Scientist: The target is the ferredoxin subunit of the naphthalene 1,2-dioxygenase system: MDWIKVASAQELSNDEAKTVNVAGRGIALYRIDDEFFATDGMCTHATALLSEGYVEDGCVECPLHQGRFDIRTGKAMCAPVTVDLRIHPVKREGDDIYVLSPASE

The starting minibinder is: SERKRRLADRIVHFAKLLRKKAEEAGVPGENAEKLSEIINALEGLEDGTMTPEQLEENGPESQLLRELIRRFKGNELIKSILERLLSIIIEIVQ

This is the structural model for those sequences.
């Protein structure tokens, strides 16, 4: 498993998200109360980027359907989503944000 | 109130997303003009050029959104964003 630098902390304000590349996979990176979190980048229900969804109260709402996920746990919170997101470990070293990548699929 | 502010912030978010997706799709002609009209109006909630009290269930913004929803039947993402904007407007006016 490798820590991959994906962003600088200043690229995100609180309640913002962006898609980052982690070993060829699209991952959603979030900033919540000055902490950083990562989930799979795609909604489990449809082909939609969660980084384009609405972030509020520690949850992200899918932009295509109003399904909502808890960002810290990946838990699917309401219909139409029923399948949890995979979460990915994040660390910060100074201004550098890293996501832990599995060594291989 | 906090409720109306939270709903207005959601409207602004999805209006900005609608602009991004319309540009990516290369929406042409009259549809692009109508999208710009509604996007510009709703983004006014961010800087105060529009207030939530100016929105009405059957006002010009809601009427335009309903027309655009019909026009974009073949673009699931744009249609979904338009539907979300309309539903938030209906919620905010209650």
């Amino acid at each position: 498993m490798d820590w991959i630098k994906v962003a600088s902390a200043q690229e995100l304000s609180n309640d913002e998200a962006k898609t980052v590349n982690v070993a060829g996979r699209g991952i959603a990176l979030y900033r919540i109360d000055d902490e950083f979190f990562a989930t799979d980048g795609m909604c489990t229900h449809a082909t939609a980027l969660l980084s384009e969804g609405y972030v509020e109260d520690g949850c992200v709402e899918c932009p295509l359907h109003q399904g909502r996920f808890d960002i810290r746990t990946g838990k699917a919170m309401c219909a139409p989503v029923t399948v949890d997101l995979r979460i990915h470990p994040v660390k910060r070293e100074g201004d550098d944000i890293y996501v832990l990548s599995p060594a291989s699929e | 109130s906090e409720r109306k502010r939270r709903l207005a912030d959601r409207i602004v978010h999805f209006a900005k997303l609608l602009r991004k997706k319309a540009e990516e799709a290369g929406v042409p002609g009259e549809n692009a003009e109508k999208l710009s009209e509604i996007i510009n109006a709703l983004e006014g909630l961010e800087d105060g050029t529009m207030t939530p009290e100016q929105l009405e269930e059957n006002g010009p913004e809601s009427q335009l959104l309903r027309e655009l929803i019909r026009r974009f039947k073949g673009n699931e993402l744009i249609k979904s964003i338009l539907e979300r904007l309309l539903s938030i407007i209906i919620e905010i006016v209650q």

Colleague: All structures and binding effects here are computed, not measured.

Scientist: The first mutant has threonine in place of His13, a first-helix residue that hydrogen-bonds to the target's Glu52 and Gly53 backbone and rests against Gly53 and Tyr54. Does it retain less affinity than the starting design?

Colleague: Yes, far less is predicted, and no reliable bound arrangement emerges. Threonine is probably too short to reach that backbone. The starting design remains the parent sequence.

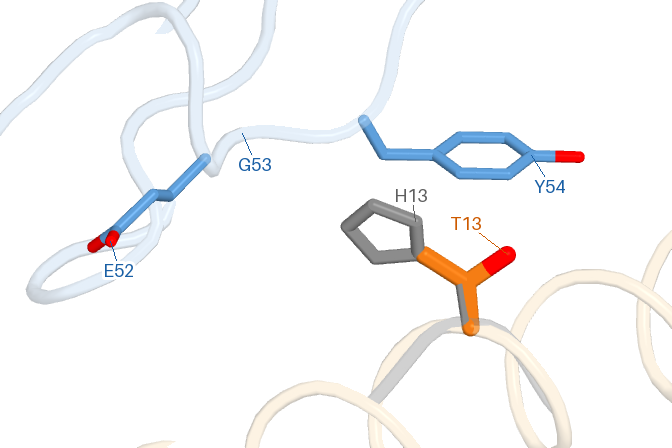
Threonine (new, orange) in place of His13 (old, gray), overlaid on the parent pose, with target Glu52, Gly53 and Tyr54 in blue. These views use one predicted model apiece and draw its polar contacts as dashes; a bond that most other predictions lack is treated as absent in the text.

Scientist: Take phenylalanine in place of His13, glutamate in place of both Lys21 and Thr51, and asparagine in place of Arg84. Lys21 pairs with target Glu52, and Thr51 has no steady contact. Arg84, on the fourth helix, pairs with target Glu61, bonds to the Cys62 and His65 backbone and touches Gln66. What happens to the interaction?

Colleague: It is predicted to loosen greatly, with no dependable pose. Lost hydrogen bonds and repulsion from target Glu52 could both contribute.

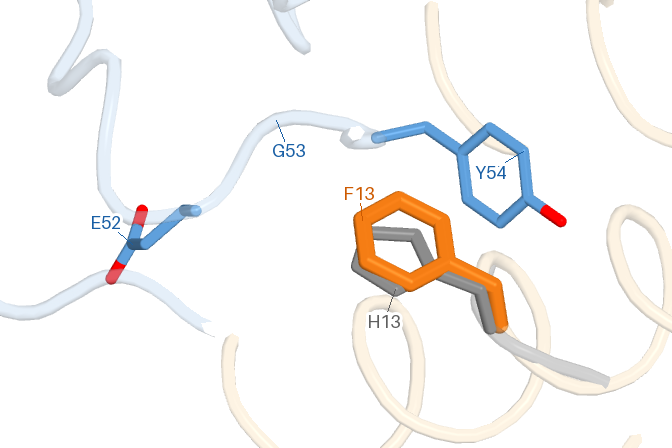
Phenylalanine in place of His13, overlaid on the parent pose beside target Glu52, Gly53 and Tyr54.

Scientist: What's the verdict on tyrosine in place of Arg10, methionine in place of Glu76, and asparagine in place of both Leu17 and Arg84? Arg10 meets target Tyr54, Glu56 and Glu61, Leu17 touches target Glu52, and Glu76 grazes target Leu64 and His65.

Colleague: Unfavorable, with much weaker predicted binding. The binder cannot be placed reliably, perhaps because both arginines' salt bridges go at once.

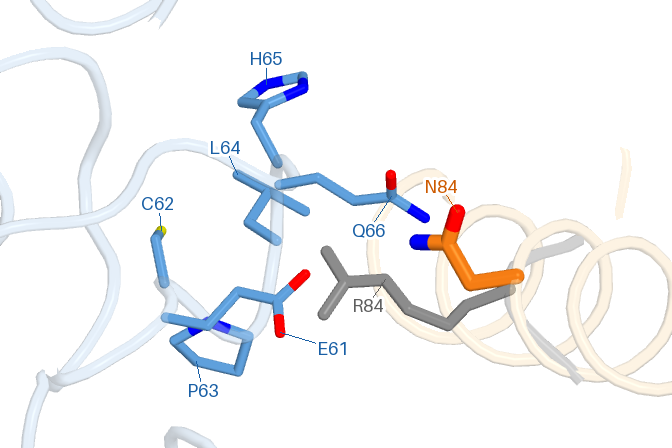
Asparagine in place of Arg84, overlaid on the parent pose beside target Glu61 through Gln66.

Scientist: With methionine in place of Leu77, which sits against target Leu64, does binding go down?

Colleague: No, predicted binding goes up. Methionine touches the same residue, so the contacts don't explain the gain, though its flexible chain may fit better. This mutant becomes the parent sequence.

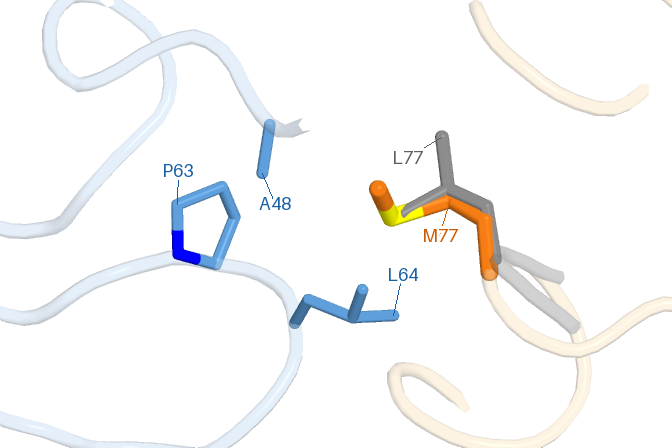
Methionine in place of Leu77, near target Ala48, Pro63 and Leu64.

Scientist: Consider lysine in place of Arg6, glutamate in place of Pro28, and alanine in place of both Asp9 and Lys73. Arg6 forms salt bridges with target Glu56 and Asp57, Asp9 brushes target Tyr54, and the others lack steady contacts. Is less affinity retained?

Colleague: Yes, less is predicted. Lys6 only skims target Tyr54 and Glu56, while the other positions gain nothing. The missing salt bridges are the likeliest cause, though not isolated.

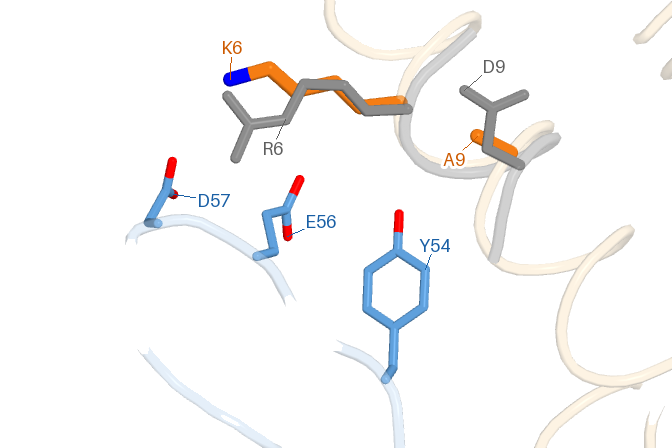
Lysine in place of Arg6 and alanine in place of Asp9, near target Tyr54, Glu56 and Asp57.

Scientist: What do threonine in place of Pro28, valine in place of Thr51, leucine in place of Met77 and methionine in place of Arg84 do to the interaction? In this parent, Arg84's backbone partners are target Cys62 and Pro63.

Colleague: They loosen it in the model. Met84 lies against target Pro63 and Gln66 without polar bonds, but restoring Leu77 might alone explain the decline.

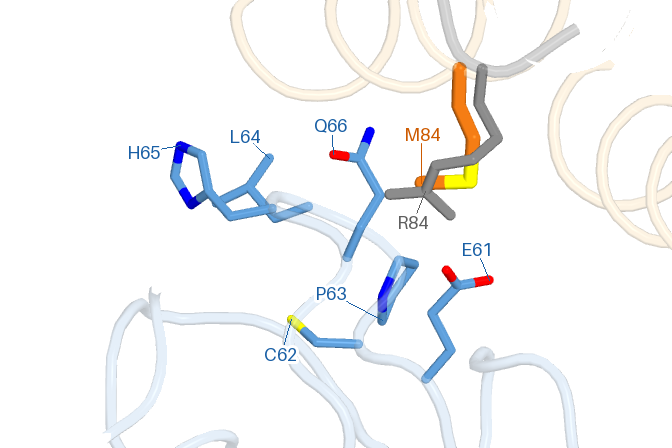
Methionine in place of Arg84, near target Glu61 through Gln66.

Scientist: What's the verdict on phenylalanine in place of Asp9, glycine in place of Lys20, leucine in place of Met77 and tyrosine in place of Arg84? Lys20 pairs with target Glu52.

Colleague: Strongly unfavorable by prediction, leaving no trustworthy pose. Glycine removes a charge and may destabilize the helix, while tyrosine may crowd the target loop.

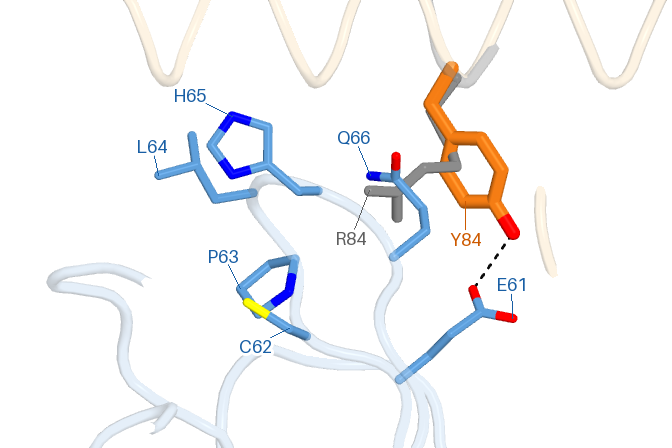
Tyrosine in place of Arg84, near target Glu61 through Gln66.

Scientist: Does binding fall with lysine in place of Arg6, threonine in place of Asp9, glutamine in place of Arg10 and valine in place of Met77? Arg10 currently touches target Tyr54 and pairs with Glu61.

Colleague: Yes, computed binding falls sharply. Gln10 keeps target Tyr54 and Val77 keeps target Leu64, but binder Glu76 loses its packing against Leu64. Positions 6 and 10 both lose their salt bridges, which plausibly releases the target's acidic patch.

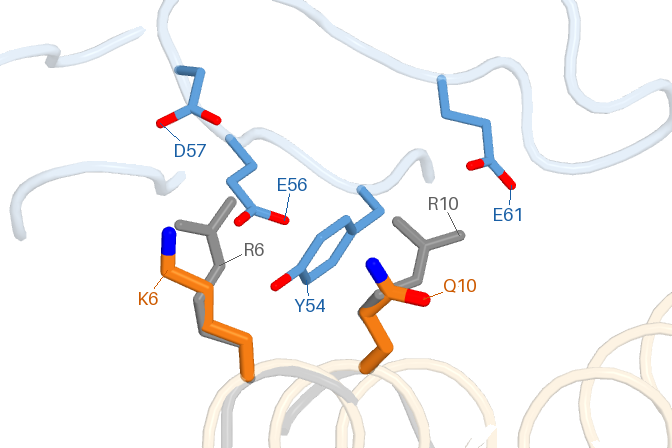
Glutamine in place of Arg10 and lysine in place of Arg6, near target Tyr54, Glu56, Asp57 and Glu61.

Scientist: Take alanine in place of Leu7, lysine in place of Thr51, leucine in place of Met77 and valine in place of Ile88. Only Met77 steadily touches the target. Does this mutant hold less affinity?

Colleague: Yes, it is predicted to hold less. Leu77 still meets target Leu64. Undoing the earlier gain probably contributes, and the smaller residues at 7 and 88 might weaken the binder's own packing.

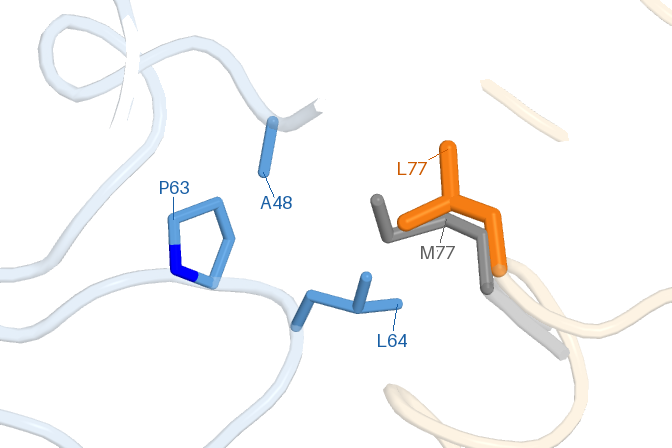
Leucine in place of Met77, near target Ala48, Pro63 and Leu64.

Scientist: Say what histidine in place of Asp9, which only grazes target Tyr54, does to the interaction.

Colleague: Nothing notable; the modelled interaction holds. His9 leans on that tyrosine and hydrogen-bonds to it, perhaps merely replacing bonds to water. The parent sequence keeps Asp9.

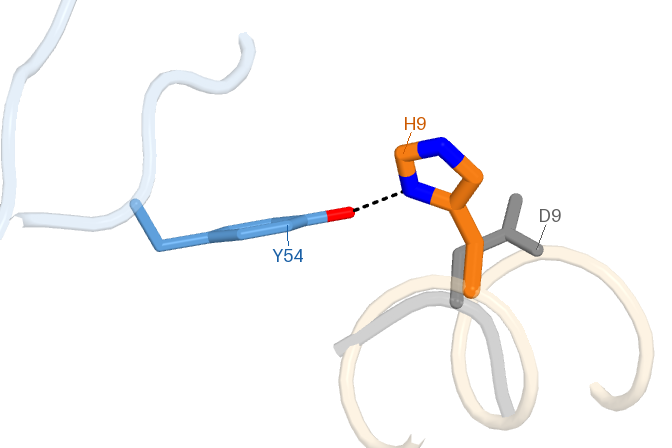
Histidine in place of Asp9, near target Tyr54.

Scientist: What's the verdict on glutamine in place of Arg84, the partner of target Glu61 and the adjoining loop?

Colleague: Indifferent, with no real predicted change. Gln84 bonds to the target's Pro63 backbone and touches Gln66, while binder Met77 gains contact with Pro63. The salt bridge seems dispensable, possibly because these contacts compensate. Arg84 stays.

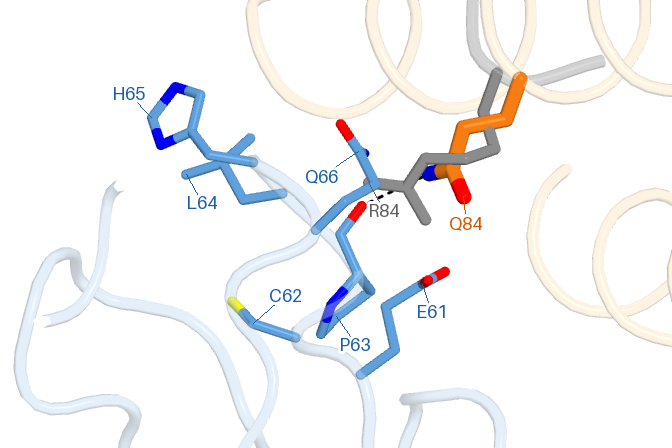
Glutamine in place of Arg84, near target Glu61 through Gln66.

Scientist: Does binding drop with lysine in place of Arg6, alanine in place of Lys21, leucine in place of Met77 and isoleucine in place of Arg84? All but Met77 pair with target acids.

Colleague: Yes, a steep drop is predicted, with no settled pose. Disturbing several separate charge pairs together may leave too little to orient the binder.

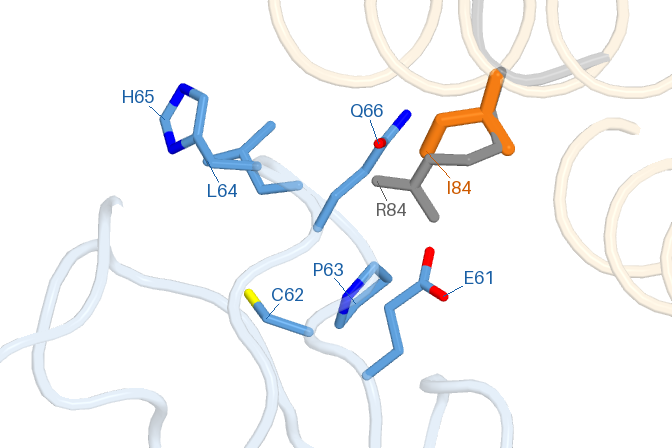
Isoleucine in place of Arg84, overlaid on the parent pose beside target Glu61 through Gln66.

Scientist: Consider lysine in place of Arg6, phenylalanine in place of Leu17, threonine in place of Lys21 and aspartate in place of Glu76. Here Glu76 rests on target Leu64 and hydrogen-bonds to His65. Is less affinity retained?

Colleague: Yes, far less in the model, and the placement is uncertain. Altering contacts to target Glu52, the acidic patch and the loop together may be too much, but no single mutation can be blamed.

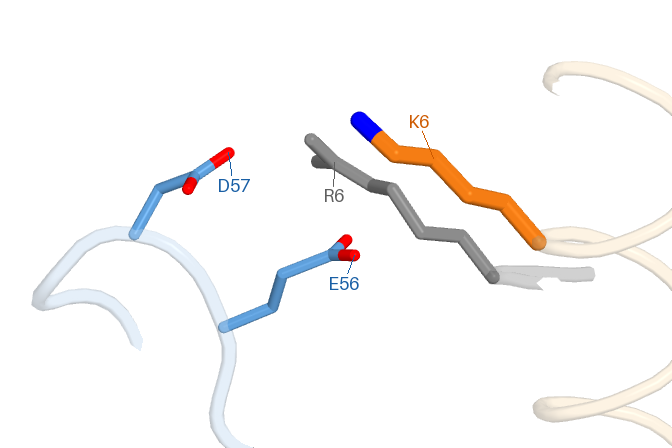
Lysine in place of Arg6, near target Glu56 and Asp57.

Scientist: What does tyrosine in place of Leu17, which lies against target Glu52, do to the interaction?

Colleague: It is expected to loosen it. Tyr17 keeps that contact and adds target Pro63 and Leu64, but binder Glu76 and Ser80 lose their hold on Leu64, including Ser80's hydrogen bond to its backbone. The ring may push the loop away from the fourth helix.

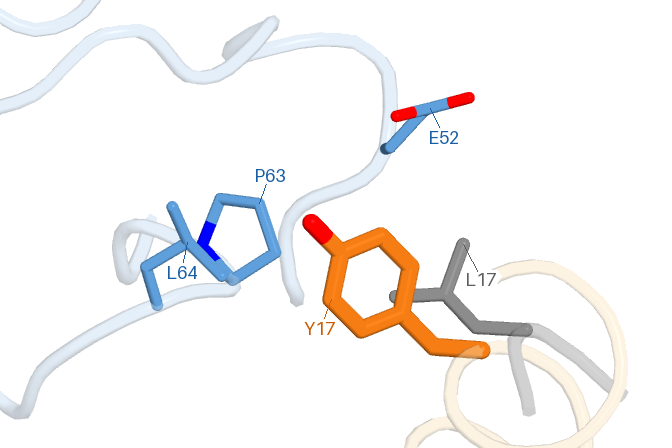
Tyrosine in place of Leu17, near target Glu52, Pro63 and Leu64.

Scientist: What's the verdict on leucine in place of Phe14, which touches target Tyr54?

Colleague: Indifferent; predicted binding is about the same. Leu14 makes no lasting contact, while Met77 picks up target Pro63. Either phenylalanine adds little or that contact offsets its loss. The parent sequence is unchanged.

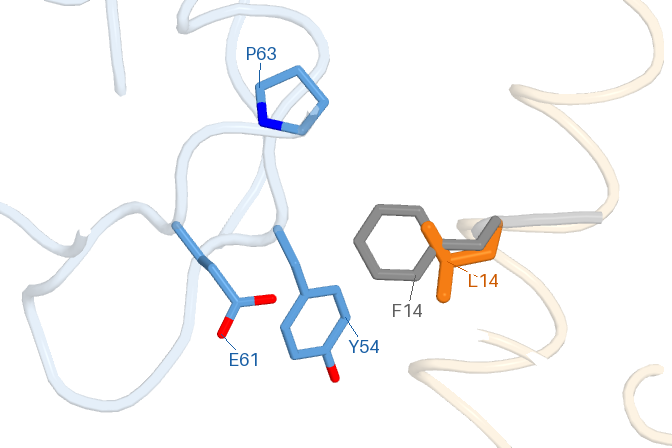
Leucine in place of Phe14, near target Tyr54, Glu61 and Pro63.

Scientist: Take tryptophan in place of Phe14, valine in place of Thr51, aspartate in place of Asn58 and lysine in place of Arg84. Phe14 meets target Tyr54 and Arg84 meets target Glu61 and its loop, while the others lack steady contacts. Does binding go down?

Colleague: No, predicted binding rises greatly, and this becomes the parent sequence. Trp14 spans target Gly53, Tyr54, Glu61 and Pro63. Lys84 pairs with target Glu61, bonds to the Cys62 and His65 backbone and touches Pro63. Binder Met77 and Ser80 also engage that proline, while Val51 and Asp58 make no steady contact. Closer packing around target Pro63 may explain the gain, but no mutation earns the credit alone.

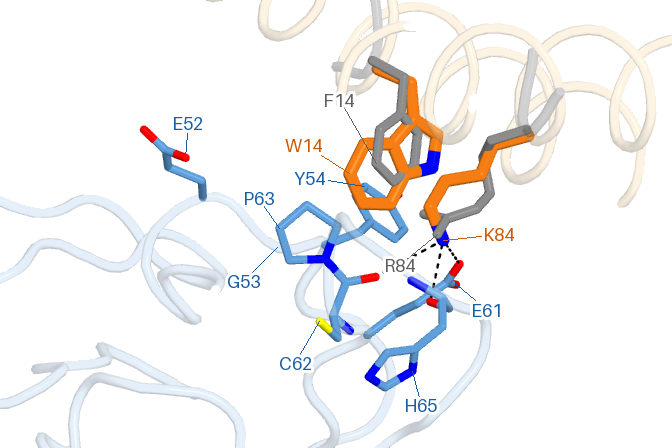
Lysine in place of Arg84 and tryptophan in place of Phe14, near target Gly53, Tyr54, Glu61, Cys62, Pro63 and His65.

Scientist: Which design is best overall?

Colleague: That one, predicted to bind far better than the start. It carries Trp14, Val51, Asp58, Met77 and Lys84: SERKRRLADRIVHWAKLLRKKAEEAGVPGENAEKLSEIINALEGLEDGTMVPEQLEEDGPESQLLRELIRRFKGNEMIKSILEKLLSIIIEIVQ

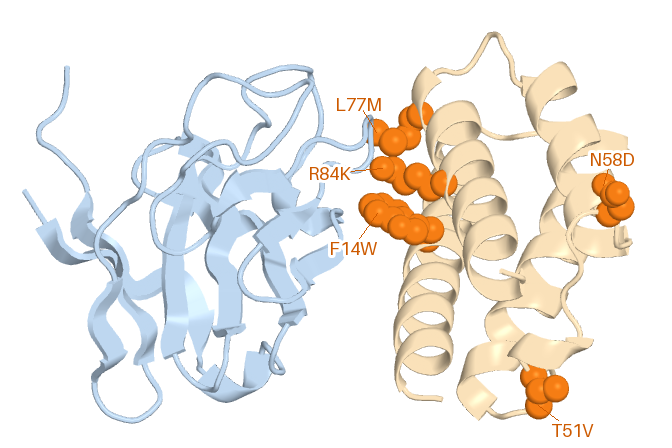
The final complex, with the target pale blue, the binder pale orange and side chains that differ from the start as orange spheres.

Scientist: What does this target want from a binder?

Colleague: The predictions favor a first helix that sets positive charges against the target's acids: Arg6 against Glu56 and Asp57, Arg10 against Glu61, and Lys20 and Lys21 against Glu52, although that evidence comes from combined mutations. Binder His13, which bonds to the target backbone, has the clearest individual support.

Around target Pro63 and Leu64, they favor methionine over leucine at binder position 77, a hydrogen-bonding serine at 80, and a long hydrogen-bond donor at 84, which need not be charged. Tryptophan at 14 with lysine at 84 belongs to the best combination.

They disfavor threonine at 13, bulky tyrosine at 17, and removing several salt bridges together. Added contacts alone do not ensure better predicted binding, especially when they displace existing ones.